User: What is the target, and where does the binder sit?

Model: The target is a YlxR family protein from Bacillota, possibly just one domain of it. The site spans parts of its helices, strands and connecting loops. All structures and binding outcomes here come from computer prediction, not measurement.

User: The binder is a nanobody, and both chains are numbered sequentially, without an antibody scheme.

Target: MKAKREVKRMCVGCGEMFDKRELIRVVKSPEGEVSLDLTGKKNGRGAYVCNNPECLKKARKRKSIERAFSMKIEDAVYDKMEEEITNAKG

Starting nanobody: QVQLQESGGGLVQAGGSLRLSCVASGRSIDDLRMVWFRQAPGKERKFVAAIMYRNPSYAESVKGRFTISRDNAKNTVHLQMNSLKPEDTAVYYCHSTDLDNGKAYWGKGTQVTVSS

How do they meet?

Model: In CDR1, Arg33 hydrogen-bonds to target Asn51 and the backbone of target Ile85. CDR2 covers the region around target Glu22, CDR3 reaches target Leu38, and framework Phe37, Phe47 and Trp106 lie against the target's C-terminal stretch. This design is the reference until a better one replaces it.

User: What does the first step, Thr97Ile in CDR3, do?

Model: Predicted affinity is about the same, so Thr97 stays. Both side chains rest against target Leu38, and trading a hydroxyl for more hydrocarbon brings no evident benefit. Elsewhere, binder Asn55 loses contact with target Phe18.

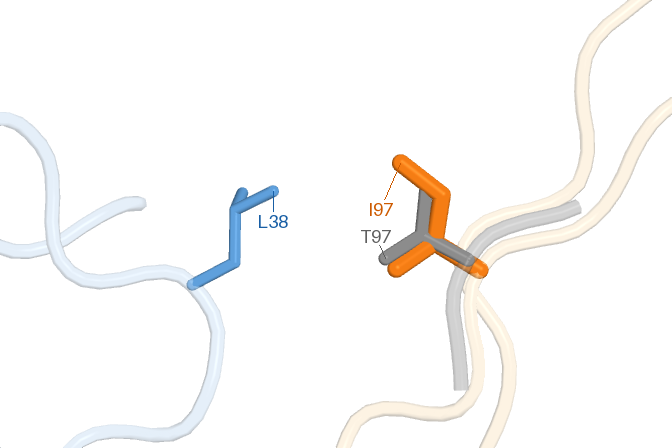
Thr97Ile beside target Leu38, with the old side chain gray, the new one orange and the target blue. Each close-up shows one of several predicted models, with close polar atoms joined by dashes; some don't hold up in repeat predictions, and the text doesn't count them.

User: And Ala50Ser in CDR2?

Model: Predicted binding is essentially unchanged, and the edit is dropped. Alanine only grazes target Asn51, whereas serine hydrogen-bonds to its backbone and side chain. Those bonds may merely repay the cost of taking a hydroxyl out of water.

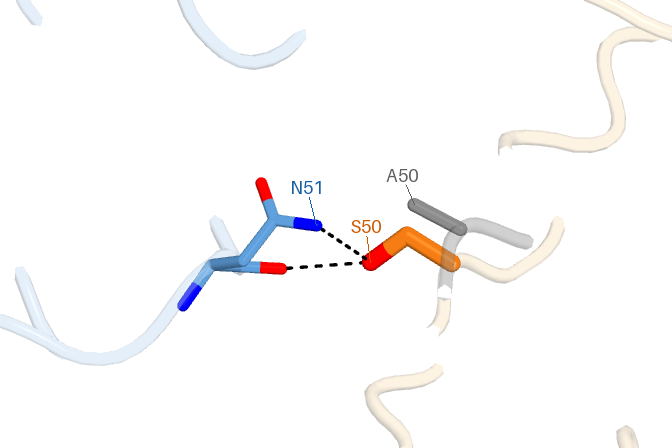
Ala50Ser with target Asn51.

User: What about Arg33Phe in CDR1?

Model: It is predicted to impair binding severely, so Arg33 stays. Phenylalanine cannot supply arginine's hydrogen bonds to target Asn51 and the Ile85 backbone. That is a likely cause, though the variant cannot be placed reliably on the target.

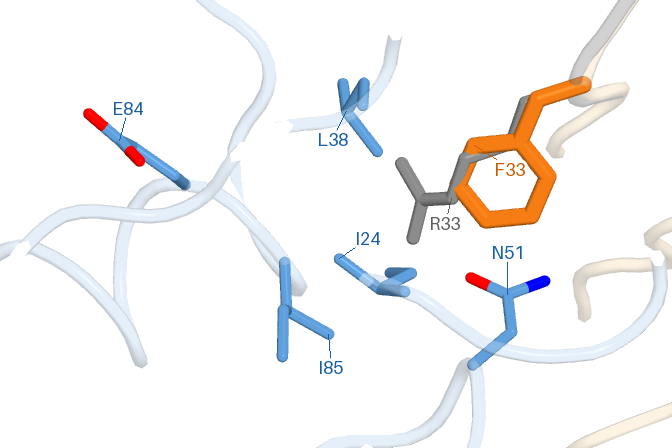
Arg33Phe laid onto the reference pose, near target Ile24, Asn51 and Ile85.

User: How does Leu99Trp in CDR3 fare?

Model: The variant is predicted to bind far more weakly and is set aside. Leucine just brushes target Leu38 and Thr39, and with tryptophan no dependable binding arrangement emerges. The large ring may not fit there.

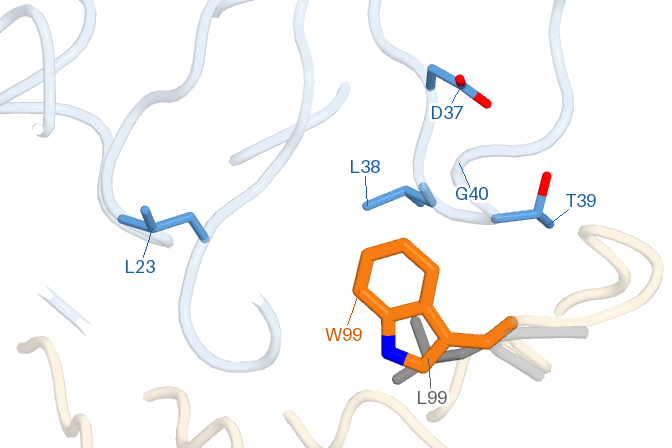
Leu99Trp overlaid on the reference pose, near target Leu23, Leu38 and Thr39.

User: What happens with Thr97Tyr in CDR3?

Model: Predicted affinity is lower, and the reference stands. The variant's placement is uncertain, so its contacts are unknown. Since threonine and isoleucine both fit against target Leu38, a long aromatic side chain may exceed the available space.

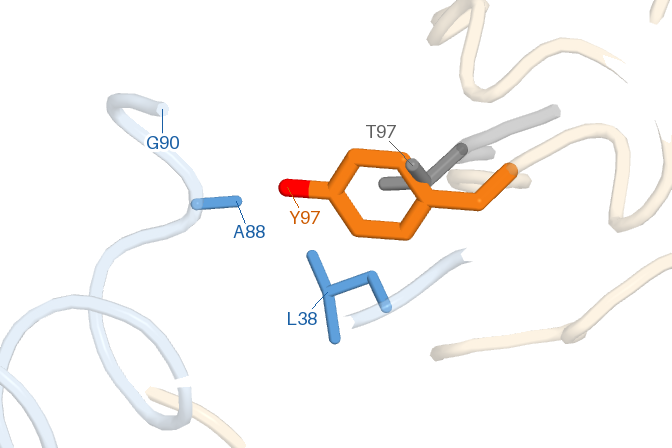
Thr97Tyr with target Leu38, Ala88 and Gly90.

User: And Asp100Ser, in the same loop?

Model: It makes little difference to predicted binding and is not kept. Either residue hydrogen-bonds to target Lys41 through its own backbone, which suggests that the negative charge adds little.

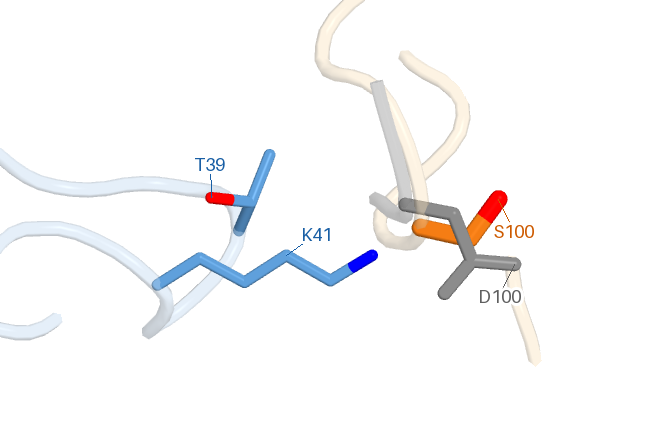
Asp100Ser with target Thr39 and Lys41.

User: What does Val35Phe in CDR1 do?

Model: It is predicted to boost binding, and this design becomes the reference. Valine has no consistent target contact, while phenylalanine reaches target Asn51 and Thr86, plausibly filling a gap.

The nanobody also shifts. The backbones of its Tyr58 and Glu60 gain hydrogen bonds to target Asn52 and Glu54, respectively, and its His95 bonds to the backbone of target Thr86. In exchange, binder Arg54 loses its salt bridge to target Glu6, and binder Arg33 and Phe37 stop packing against target Asn51 and Asn87, respectively. The benefit may come from this resettling as well as from the ring.

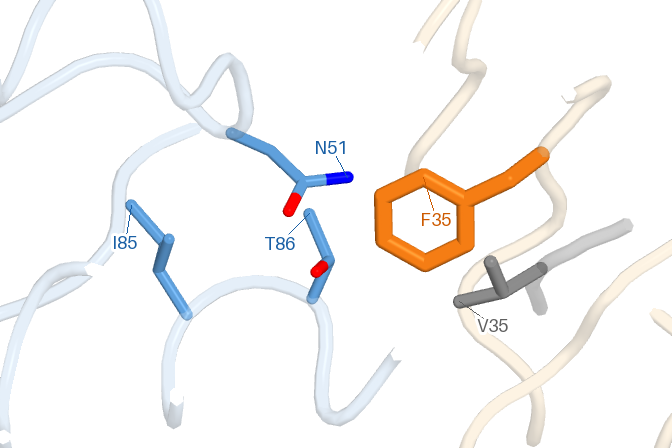
Val35Phe with target Asn51, Ile85 and Thr86.

User: How about Arg54Leu in CDR2?

Model: Predicted affinity holds level, so Arg54 remains. In the shifted pose, either side chain only skims target Glu22, which may be why the charge is dispensable. Binder Asn55 gains a backbone hydrogen bond to that glutamate, to no apparent advantage.

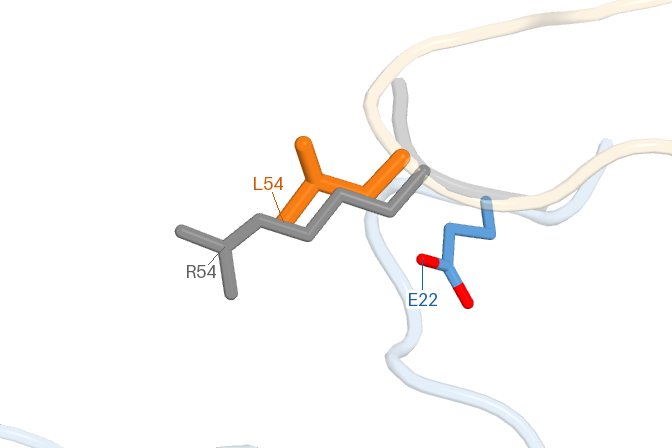
Arg54Leu with target Glu22.

User: And next door, Asn55Leu?

Model: This variant is predicted to bind more tightly and is the new reference. Both residues lie against target Phe18 and Glu22, but nonpolar leucine probably suits the aromatic ring better than an amide does. The backbones of binder Arg54 and Leu55 gain hydrogen bonds to target Glu22, while binder Tyr53 loses its bond to target Arg21.

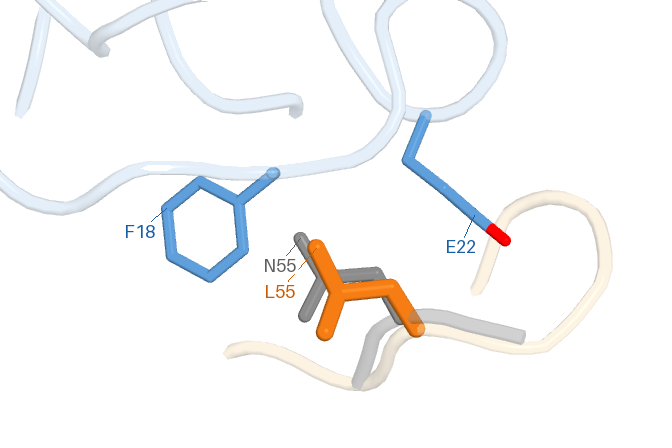
Asn55Leu with target Phe18 and Glu22.

User: What comes of Ala50Arg in CDR2?

Model: It is predicted to diminish binding sharply and is discarded. No trustworthy pose results. Alanine and serine both fit beside target Asn51, so a long, charged side chain probably crowds this spot.

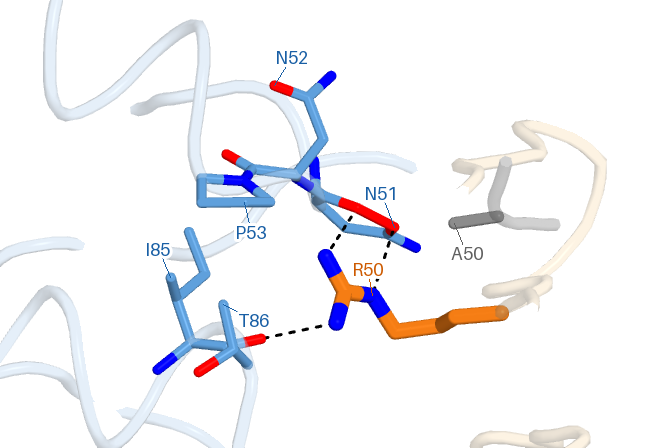
Ala50Arg among target Asn51, Asn52, Pro53, Ile85 and Thr86.

User: What about Ala59Asn, also in CDR2?

Model: Predicted affinity is much lower, so Ala59 stays. Both residues make only glancing contact with target Glu54, but the flanking binder residues, Tyr58 and Glu60, lose their backbone hydrogen bonds to target Asn52 and Glu54. Asparagine may displace this segment, at a cost that outweighs separating the like charges of binder Glu60 and target Glu54.

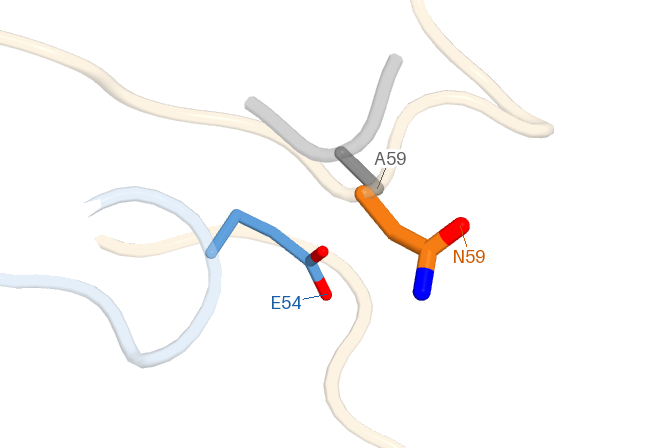
Ala59Asn with target Glu54.

User: How does Leu55Ile in CDR2 compare?

Model: It is predicted to impair binding, and leucine is retained. Isoleucine keeps the packing and backbone bond with target Glu22 but loses touch with target Phe18. Its branching seems less suited to reaching that ring, and the restored bond from binder Tyr53 to target Arg21 does not compensate.

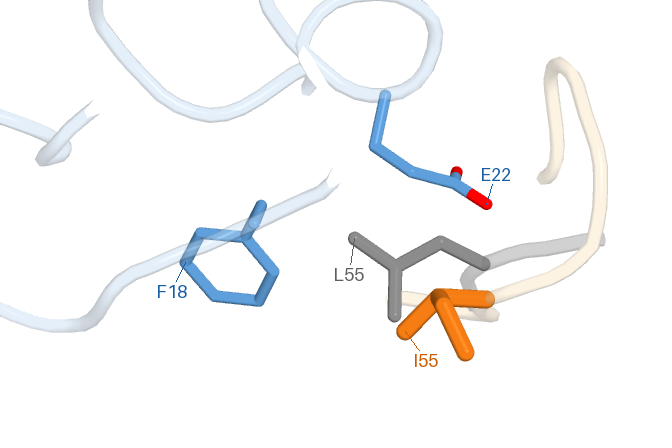
Leu55Ile with target Phe18 and Glu22.

User: And the same swap in CDR3, Leu99Ile?

Model: Predicted binding hardly moves, leaving the reference as it is. Both isomers lightly touch target Leu38 and Thr39. Binder Tyr53 regains its bond to target Arg21, while binder Arg54 and Leu55 lose their backbone bonds to target Glu22.

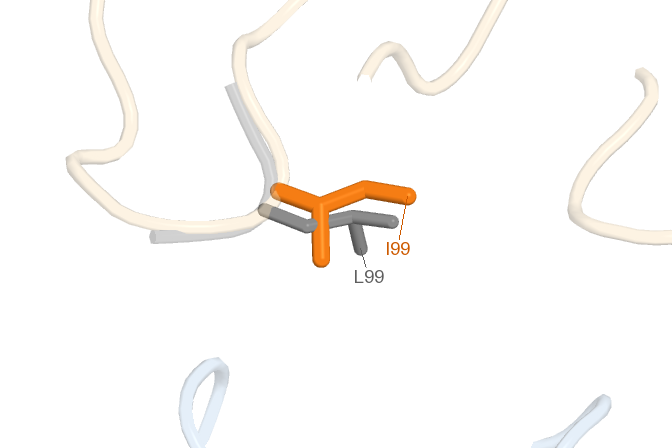
Leu99Ile, with no target residue near enough to draw.

User: What does Tyr58Arg in CDR2 do?

Model: It is predicted to improve binding and is carried forward. Either residue bonds to target Asn52 through its backbone, and binder Arg54 and Leu55 lose their backbone bonds to target Glu22, so the contacts do not explain the gain. The positive charge might ease repulsion between binder Glu60 and target Glu54, but that is conjecture.

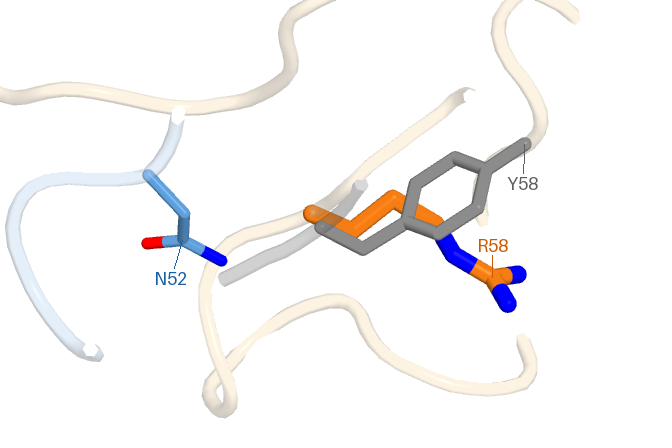
Tyr58Arg with target Asn52.

User: How about Gly102Tyr in CDR3?

Model: The variant is predicted to bind more weakly, so glycine stays. Tyrosine keeps the backbone hydrogen bond to target Asn87 and adds contact with target Leu38, but binder Arg33 no longer rests on target Ile24. The ring may disturb that packing, or the loop may need glycine's flexibility.

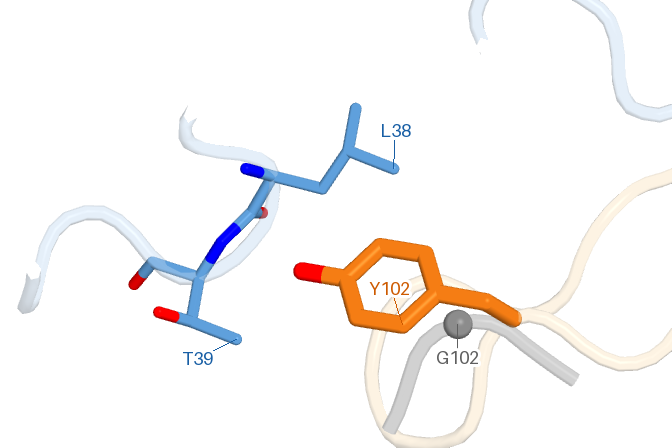
Gly102Tyr with target Leu38 and Thr39.

User: And Tyr53Phe in CDR2?

Model: Predicted affinity is similar, and Tyr53 is kept. Tyrosine sits against target Arg21 and Glu22, which phenylalanine scarcely reaches, while binder Leu55 regains its backbone bond to target Glu22. The hydroxyl appears unnecessary in this setting.

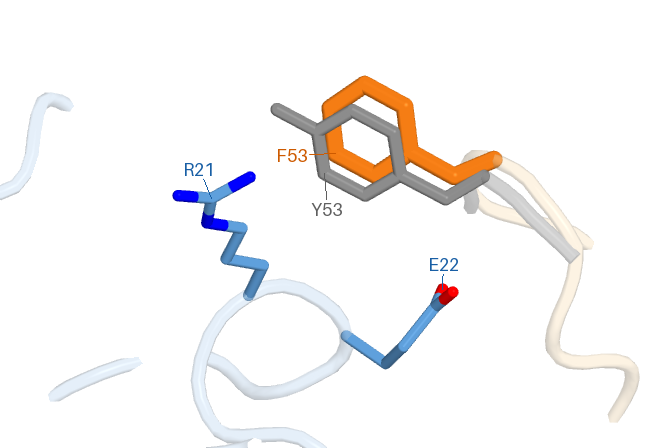
Tyr53Phe with target Arg21 and Glu22.

User: Which design is best overall?

Model: The one carrying Val35Phe + Asn55Leu + Tyr58Arg. It is predicted to bind far more tightly than the starting nanobody, and its interface is modelled with confidence.

Final nanobody: QVQLQESGGGLVQAGGSLRLSCVASGRSIDDLRMFWFRQAPGKERKFVAAIMYRLPSRAESVKGRFTISRDNAKNTVHLQMNSLKPEDTAVYYCHSTDLDNGKAYWGKGTQVTVSS

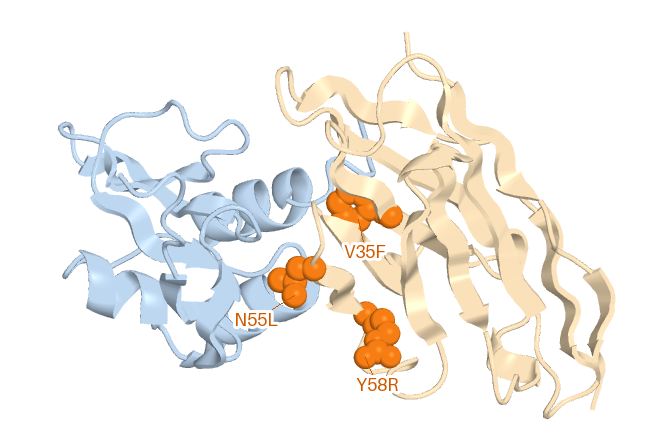
The final complex, with the target pale blue, the binder pale orange and the changed side chains as orange spheres.

User: So what does this target want from a binder?

Model: The predictions favor surrounding target Asn51 with both hydrogen bonds and packing. On the binder, that means arginine at 33 and an aromatic ring at 35, which also reaches target Thr86. They favor leucine at binder position 55, against target Phe18, and arginine over tyrosine at 58, for less clear reasons. Binder Phe37, Phe47, Met52 and Trp106 supply further packing and Ser57 a hydrogen bond, although no step tests them.

They also favor keeping binder positions 50 and 59 small, retaining Gly102, and preserving the backbone bonds to target Asn52 and Glu54. They argue against large aromatics at binder positions 97, 99 and 102, phenylalanine at 33 and isoleucine at 55. An extra hydrogen bond or contact does not by itself guarantee higher predicted affinity.